Student: The target is bacterial translation initiation factor IF-2, with this sequence: MKIIHTGVGAITESDIILASASNAIVIGFNVRPDGNAKSTAEAENVDIRLHRIIYKVIDEIEAAMKGMLDPEYEEKVIGQVEVRQTFKVSKIGTIAGGYVTEGTITRDSGLRLIRDGVVIFEGEVDVLKRFKDDVKEVSQGYECGITIKKYNDIREGDILEAFVMQEIERT

The starting minibinder is: SPERERLLREFREFGERLIREARDPRMSRRERRERLFFALTMYGFVHDVLGYDEELEEIKDEIEAVLEEIVRQ

This is the structural model for those sequences.
């Protein structure tokens, strides 16, 4: 990380122009951009981050430094669920009664809905239940109830492929 | 309310269908048990919406009674 400029007081249009020319992020502690600075930042695609608490500024710098290293992610399939029953109900939508045929499904999983060998939808688990209880995961060999965020066209025979995004280690 | 009555009717119809399927002699004991476990799981979702409801509990109890019958076989 390299600091190319520091100042006191409001974030000015001159600060934005310098940041644009230098490909830099502008970070403000207890300050605000003046009227022209905000407009110019939008026009020049300059990122302005404003904070009242210094520990948040530290978090922003750490996040920016991680972005400079550009971690790579890949999808990891962690399990498969066969939809064996559905229940379409008012106010909830369609609940899938599934059986975990391979691996594991978790409450935080991404889901790929596969019908007749074709991916129909990709989304996320909304609610995951076993019997009457909310659960964090269900393993192979067990039944579960599943709802999918913002998706209700779930049918018996569908396959739900559970996946997570896993950061690739660099050597 | 009409919304509660609809939800209860929808679950009742679903539960009754699964009970009939679970009593089909051509279906294995495992498959019958699985169907009724799904019904109880669906009850959990409906209960999250309605909270305690005497009719909902009666339907759940009926499903549980049939499941117990199958397990004892």
């Amino acid at each position: 990380m390299k600091i190319i400029h520091t100042g006191v007081g409001a974030i000015t249009e001159s600060d934005i122009i310098l940041a644009s020319a230098s490909n830099a992020i502008v970070i403000g502690f207890n300050v605000r951009p003046d009227g022209n600075a905000k407009s110019t930042a939008e026009a020049e695609n300059v990122d302005i981050r404003l904070h009242r608490i210094i520990y948040k500024v530290i978090d922003e710098i750490e996040a920016a430094m991680k972005g400079m290293l550009d971690p790579e992610y890949e999808e990891k399939v962690i399990g498969q669920v066969e939809v064996r029953q559905t229940f379409k109900v008012s106010k909830i939508g369609t609940i899938a009664g599934g059986y975990v045929t391979e691996g594991t499904i978790t409450r935080d999983s991404g889901l790929r809905l596969i019908r007749d060998g074709v991916v129909i939808f990709e989304g996320e688990v909304d609610v995951l239940k076993r019997f009457k209880d909310d659960v964090k995961e269900v393993s192979q060999g067990y039944e579960c109830g599943i709802t999918i965020k913002k998706y209700n066209d779930i049918r018996e025979g569908d396959i739900l492929e559970a996946f997570v995004m896993q950061e690739i280690e660099r050597t | 309310s009409p919304e509660r009555e609809r939800l209860l009717r929808e679950f009742r119809e679903f539960g009754e269908r699964l009970i009939r399927e679970a009593r089909d002699p051509r279906m294995s004991r495992r498959e019958r048990r699985e169907r009724l476990f799904f019904a109880l799981t669906m009850y959990g979702f409906v209960h999250d919406v309605l909270g305690y409801d005497e009719e909902l509990e009666e339907i759940k109890d009926e499903i549980e009674a049939v499941l117990e019958e199958i397990v004892r076989q």

Tutor: All the structures here are modeled, so every effect on binding is a prediction, not a measurement.

Student: In the first trial, which direction does binding move with F11D?

Tutor: Sharply downward, in the prediction. Phe11, on the binder's first helix, rests against the target's Phe87, whereas Asp11 only grazes nearby Val89. A small, charged side chain is probably a poor replacement for a ring on this hydrophobic strand.

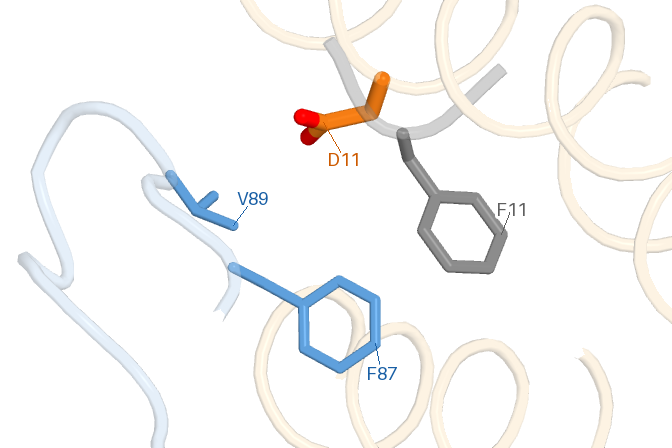
F11D beside target Phe87 and Val89, with the old side chain gray, the new one orange and target residues blue. These views use one predicted model apiece and draw its polar contacts as dashes; the text follows the consensus of the predictions, so the two can differ.

Student: Is binding lower or higher after E21K/E64D?

Tutor: Neither; it is predicted to be essentially the same. Position 21, on the first helix, has no lasting contact with either charge. On the third helix, Glu64 brushes target Phe131 and the shorter Asp64 does not. Binder Leu40 also slips off Phe131, at no evident cost.

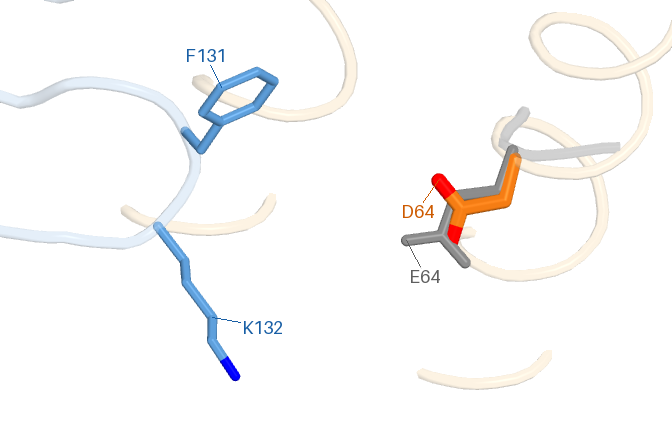
E64D with target Phe131 and Lys132.

Student: Is E34H/I63L harmful or helpful to the complex?

Tutor: Roughly neutral, as modeled. Glu34, on the second helix, forms a salt bridge with target Arg84 but lies near the like-charged Glu143. His34 gives up the bridge, hydrogen-bonds to Glu143 and touches target Tyr99, so gain and loss may cancel. Position 63, on the third helix, stays off the interface.

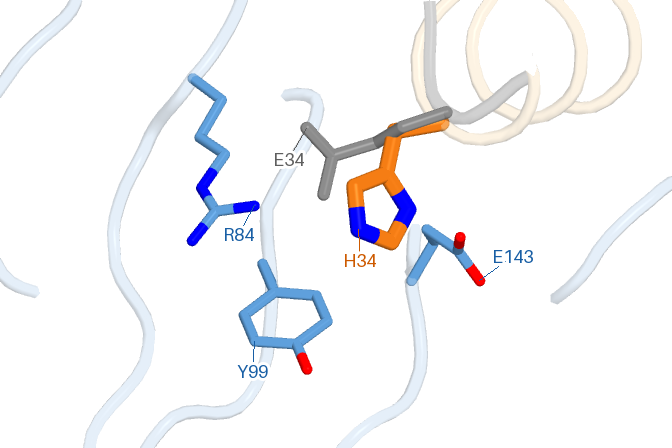
E34H with target Arg84, Tyr99 and Glu143.

Student: How does E10L fare compared with the parent sequence?

Tutor: Far worse, by prediction. Glu10, on the first helix, lies against target Phe87. Leucine might seem a natural partner for that ring, yet the variant has no reliably modeled binding position, so its contacts cannot tell us why.

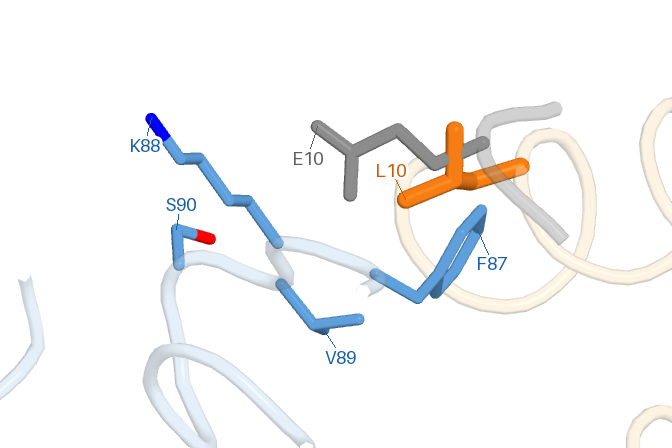
E10L with target Phe87, Lys88, Val89 and Ser90.

Student: Were the binder to carry F11W/D48E, how would it fare?

Tutor: It is expected to do much worse. On the second helix, Glu48 keeps Asp48's salt bridge to target Lys129 and is no longer close to the target's negative Asp134. Trp11, though, largely loses Phe11's contact with Phe87. I suspect the larger ring fits badly, but the paired substitutions leave the cause open.

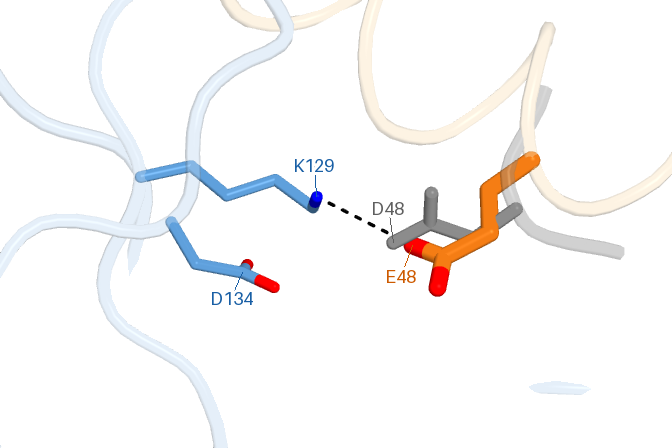
D48E with target Lys129 and Asp134.

Student: Is binding enhanced by R33A?

Tutor: No, predicted binding is essentially unaltered. Position 33 is on the second helix, but neither arginine nor alanine holds a contact with the target, so the charge there seems dispensable.

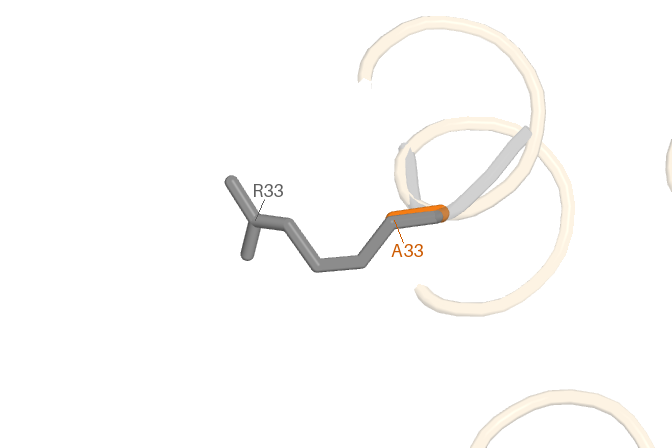
R33A, with the old binder overlaid on the new pose and no target residue close enough to show.

Student: Which way does binding move with L18R/R35K?

Tutor: Nowhere; the computed binding stays about flat. On the first helix, Arg18 hydrogen-bonds to target Gln85, which Leu18 only skims. On the second, Lys35 brushes Gln85, as Arg35 does, but no longer reaches Arg84. Meanwhile binder Phe11 loses its contact with Phe87, which may offset the new bond.

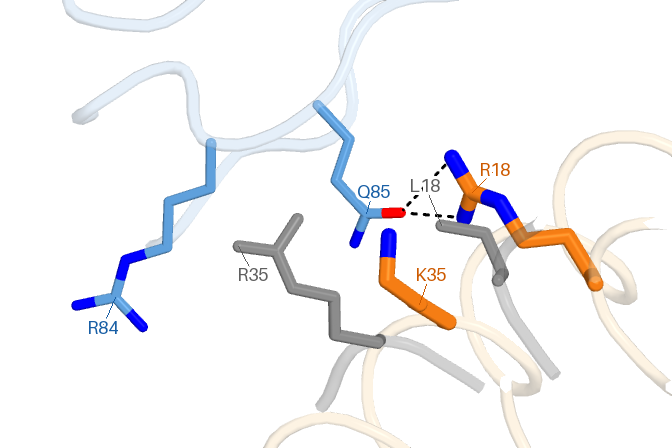
L18R/R35K with target Arg84 and Gln85.

Student: Does E10G leave binding lower or higher?

Tutor: Lower, in the model. Without a side chain, Gly10 hardly reaches target Phe87, and glycine also tends to loosen helices. Since leucine fares poorly too, glutamate may offer a useful combination: a stem that lies on the ring and a water-friendly tip.

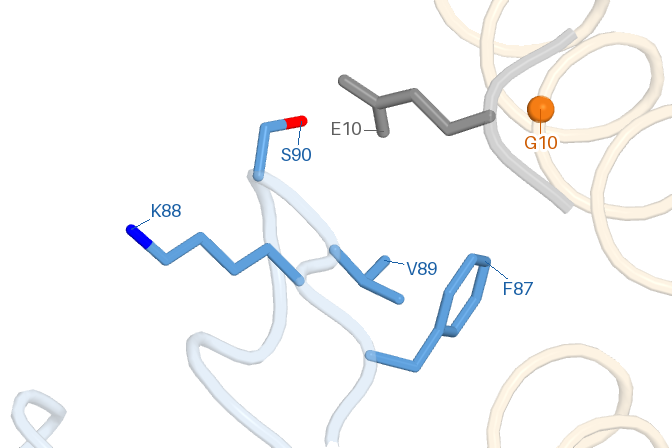
E10G with target Phe87, Lys88, Val89 and Ser90.

Student: Is R35L helpful or harmful?

Tutor: Neither, according to the prediction. Arg35 only skims target Arg84 and Gln85, and Leu35 only skims Glu143. Elsewhere, binder Arg17 and Glu34 gain salt bridges while Phe38 and Phe45 lose some packing. Position 35 itself looks peripheral.

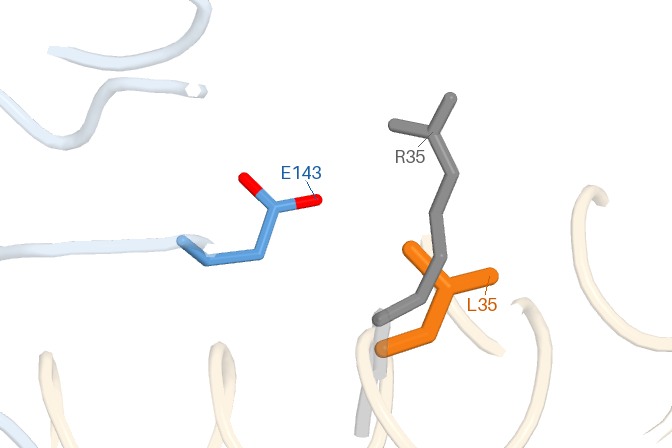
R35L near target Glu143, with the old binder overlaid on the new pose.

Student: How does E10M/L40Y compare with the parent sequence?

Tutor: Its modeled binding is far worse. Met10 lies on target Val89 instead of Phe87, and binder Phe11 also leaves Phe87. On the second helix, Tyr40 keeps Leu40's contact with target Phe131 and adds Lys132. The result fits a preference for Glu10, although Tyr40 could contribute.

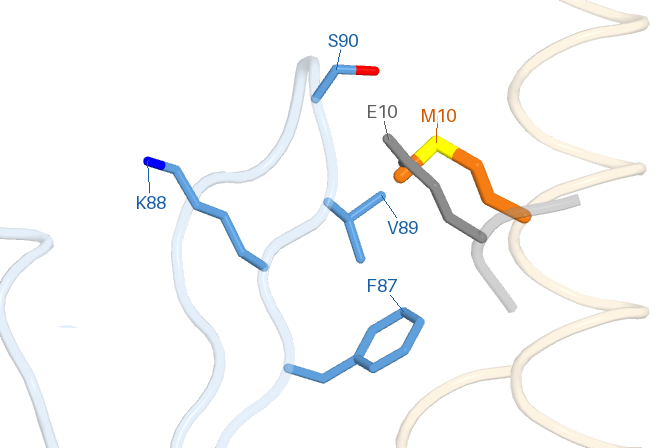
E10M with target Phe87, Lys88, Val89 and Ser90.

Student: How would a binder carrying T41W/G44L fare?

Tutor: Much worse than the parent sequence, the prediction says. Both positions are on the second helix. Thr41 touches target Phe131 and hydrogen-bonds to its backbone, while Gly44 sits just within reach of Lys129 and Lys132. The variant has no dependable placement on the target. Crowding against this loop is plausible, but either substitution could be responsible.

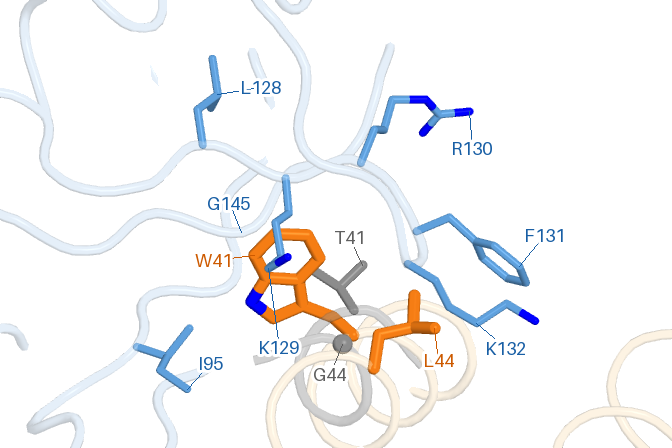
T41W/G44L overlaid on the parent's pose, near target residues including Lys129, Arg130, Phe131 and Lys132.

Student: Does G15A enhance binding?

Tutor: Yes, predicted binding is enhanced, and this becomes the parent sequence. Neither Gly15 nor Ala15 holds a contact with the target, although binder Leu7 now reaches Phe87. Alanine favors helices more than glycine does, so it may steady the first helix, which presents Glu10, Phe11 and Phe14 to that ring.

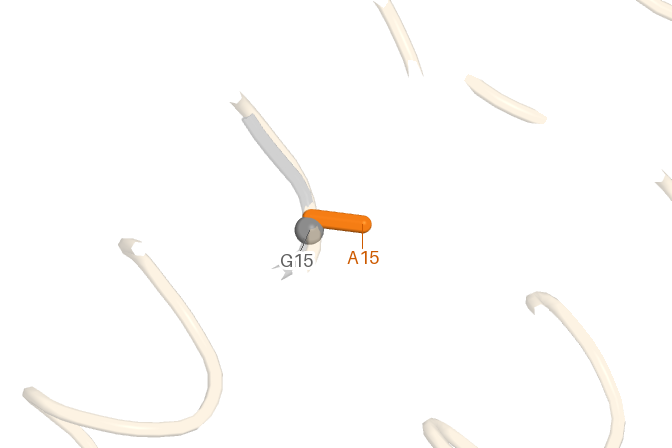
G15A, with the old binder overlaid on the new pose and no target residue close enough to show.

Student: Which direction does binding take with F37N/T41I?

Tutor: Upward, as computed, and both substitutions join G15A in the parent sequence. On the second helix, Asn37 keeps Phe37's contact with target Phe131 and adds a hydrogen bond to Glu143. Thr41, which in the G15A design touches target Arg130 and Cys144, bonds to the Phe131 backbone. Ile41 gives up that bond and nestles against Phe131, Glu143 and Cys144.

The first helix loses hydrogen bonds to target Lys88 and Ser90. Still, an amide beside the acid and a modest hydrophobic group beside the ring plausibly outweigh that, though I cannot separate their contributions.

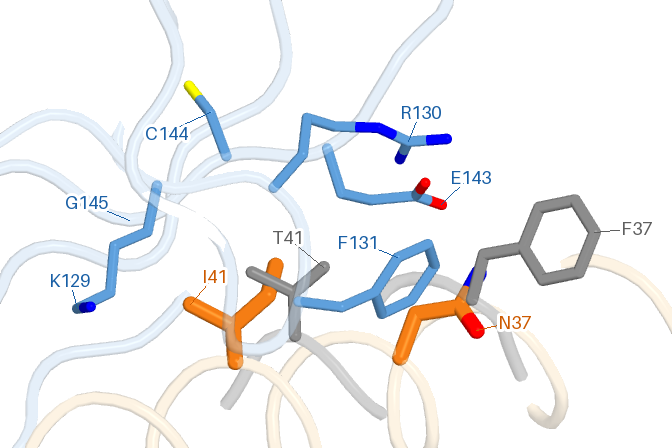
F37N/T41I with target residues including Arg130, Phe131, Glu143 and Cys144.

Student: Is binding lower or higher with P25R?

Tutor: Neither; it is expected to stay about level, so the parent sequence stands. Position 25 is in a binder loop and makes no lasting contact as proline or arginine. A salt bridge appears between binder Glu3 and target Lys91, without a clear benefit.

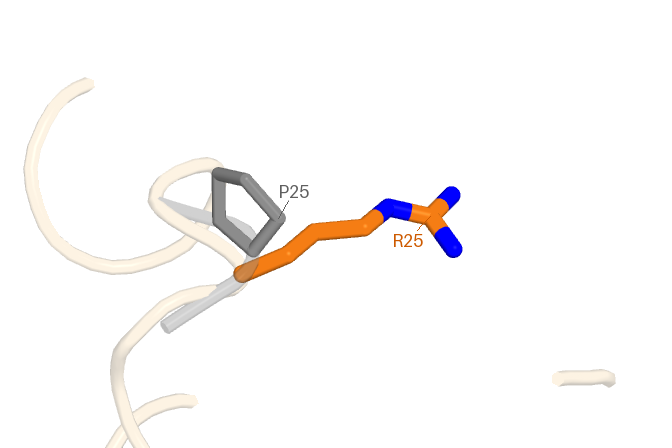
P25R, with no target residue close enough to show.

Student: Is L7D/F38I harmful or helpful to the complex?

Tutor: Helpful, in the prediction, and both substitutions are kept. On the first helix, Asp7 retains Leu7's contact with target Val89 and adds hydrogen bonds to the side chain and backbone of Ser90, in the adjoining loop. On the second, Ile38 stays against target Gln85, Gly97 and Glu143 but drops Phe38's contacts with Arg84 and Gly98.

Binder Phe14 now reaches Gln85, and Glu34 settles against Arg84. The polar anchor and the smaller side chain could each help, but neither is tried alone.

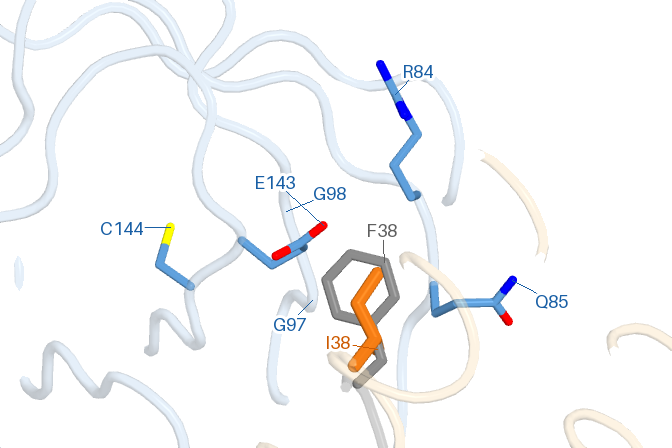
F38I with target residues including Arg84, Gln85, Gly97 and Glu143.

Student: Which design comes out best overall?

Tutor: The one carrying L7D/G15A/F37N/F38I/T41I. It is predicted to bind far better than the start, with a confidently modeled interface: SPERERDLREFREFAERLIREARDPRMSRRERRERLNIALIMYGFVHDVLGYDEELEEIKDEIEAVLEEIVRQ

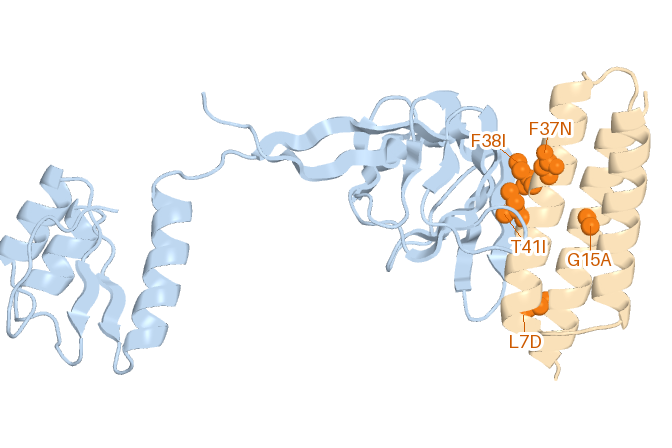
The final complex, with the target pale blue, the binder pale orange and side chains that differ from the start as orange spheres.

Student: So what does this target want from a binder?

Tutor: The predictions favor hydrophobic cover for its strands, with polar partners around the edges. Binder Glu10, Phe11, Phe14, Met42 and Val46 surround target Phe87. Binder Phe45 lies across Ile92, Ile95 and Val127, and Val49 meets Val89 and Ile92. Of these binder positions, only 10 and 11 are varied, and both do best unchanged.

Near target Phe131 and Glu143, the favored combination is asparagine at binder position 37 with isoleucine at 38 and 41. At the edges, binder Asp7 hydrogen-bonds to Ser90 and Arg17 to Gln85, while Glu34 and Asp48 pair with Arg84 and Lys129. Alanine at 15 is preferred to glycine, probably for the helix's sake.

The predictions argue against aspartate at 11, leucine or glycine at 10, and added bulk at 41 and 44 together. Trp11 and Met10 are also suspect, though each appears only with another substitution. Changes at peripheral positions such as 21, 25, 33 and 35 make little predicted difference.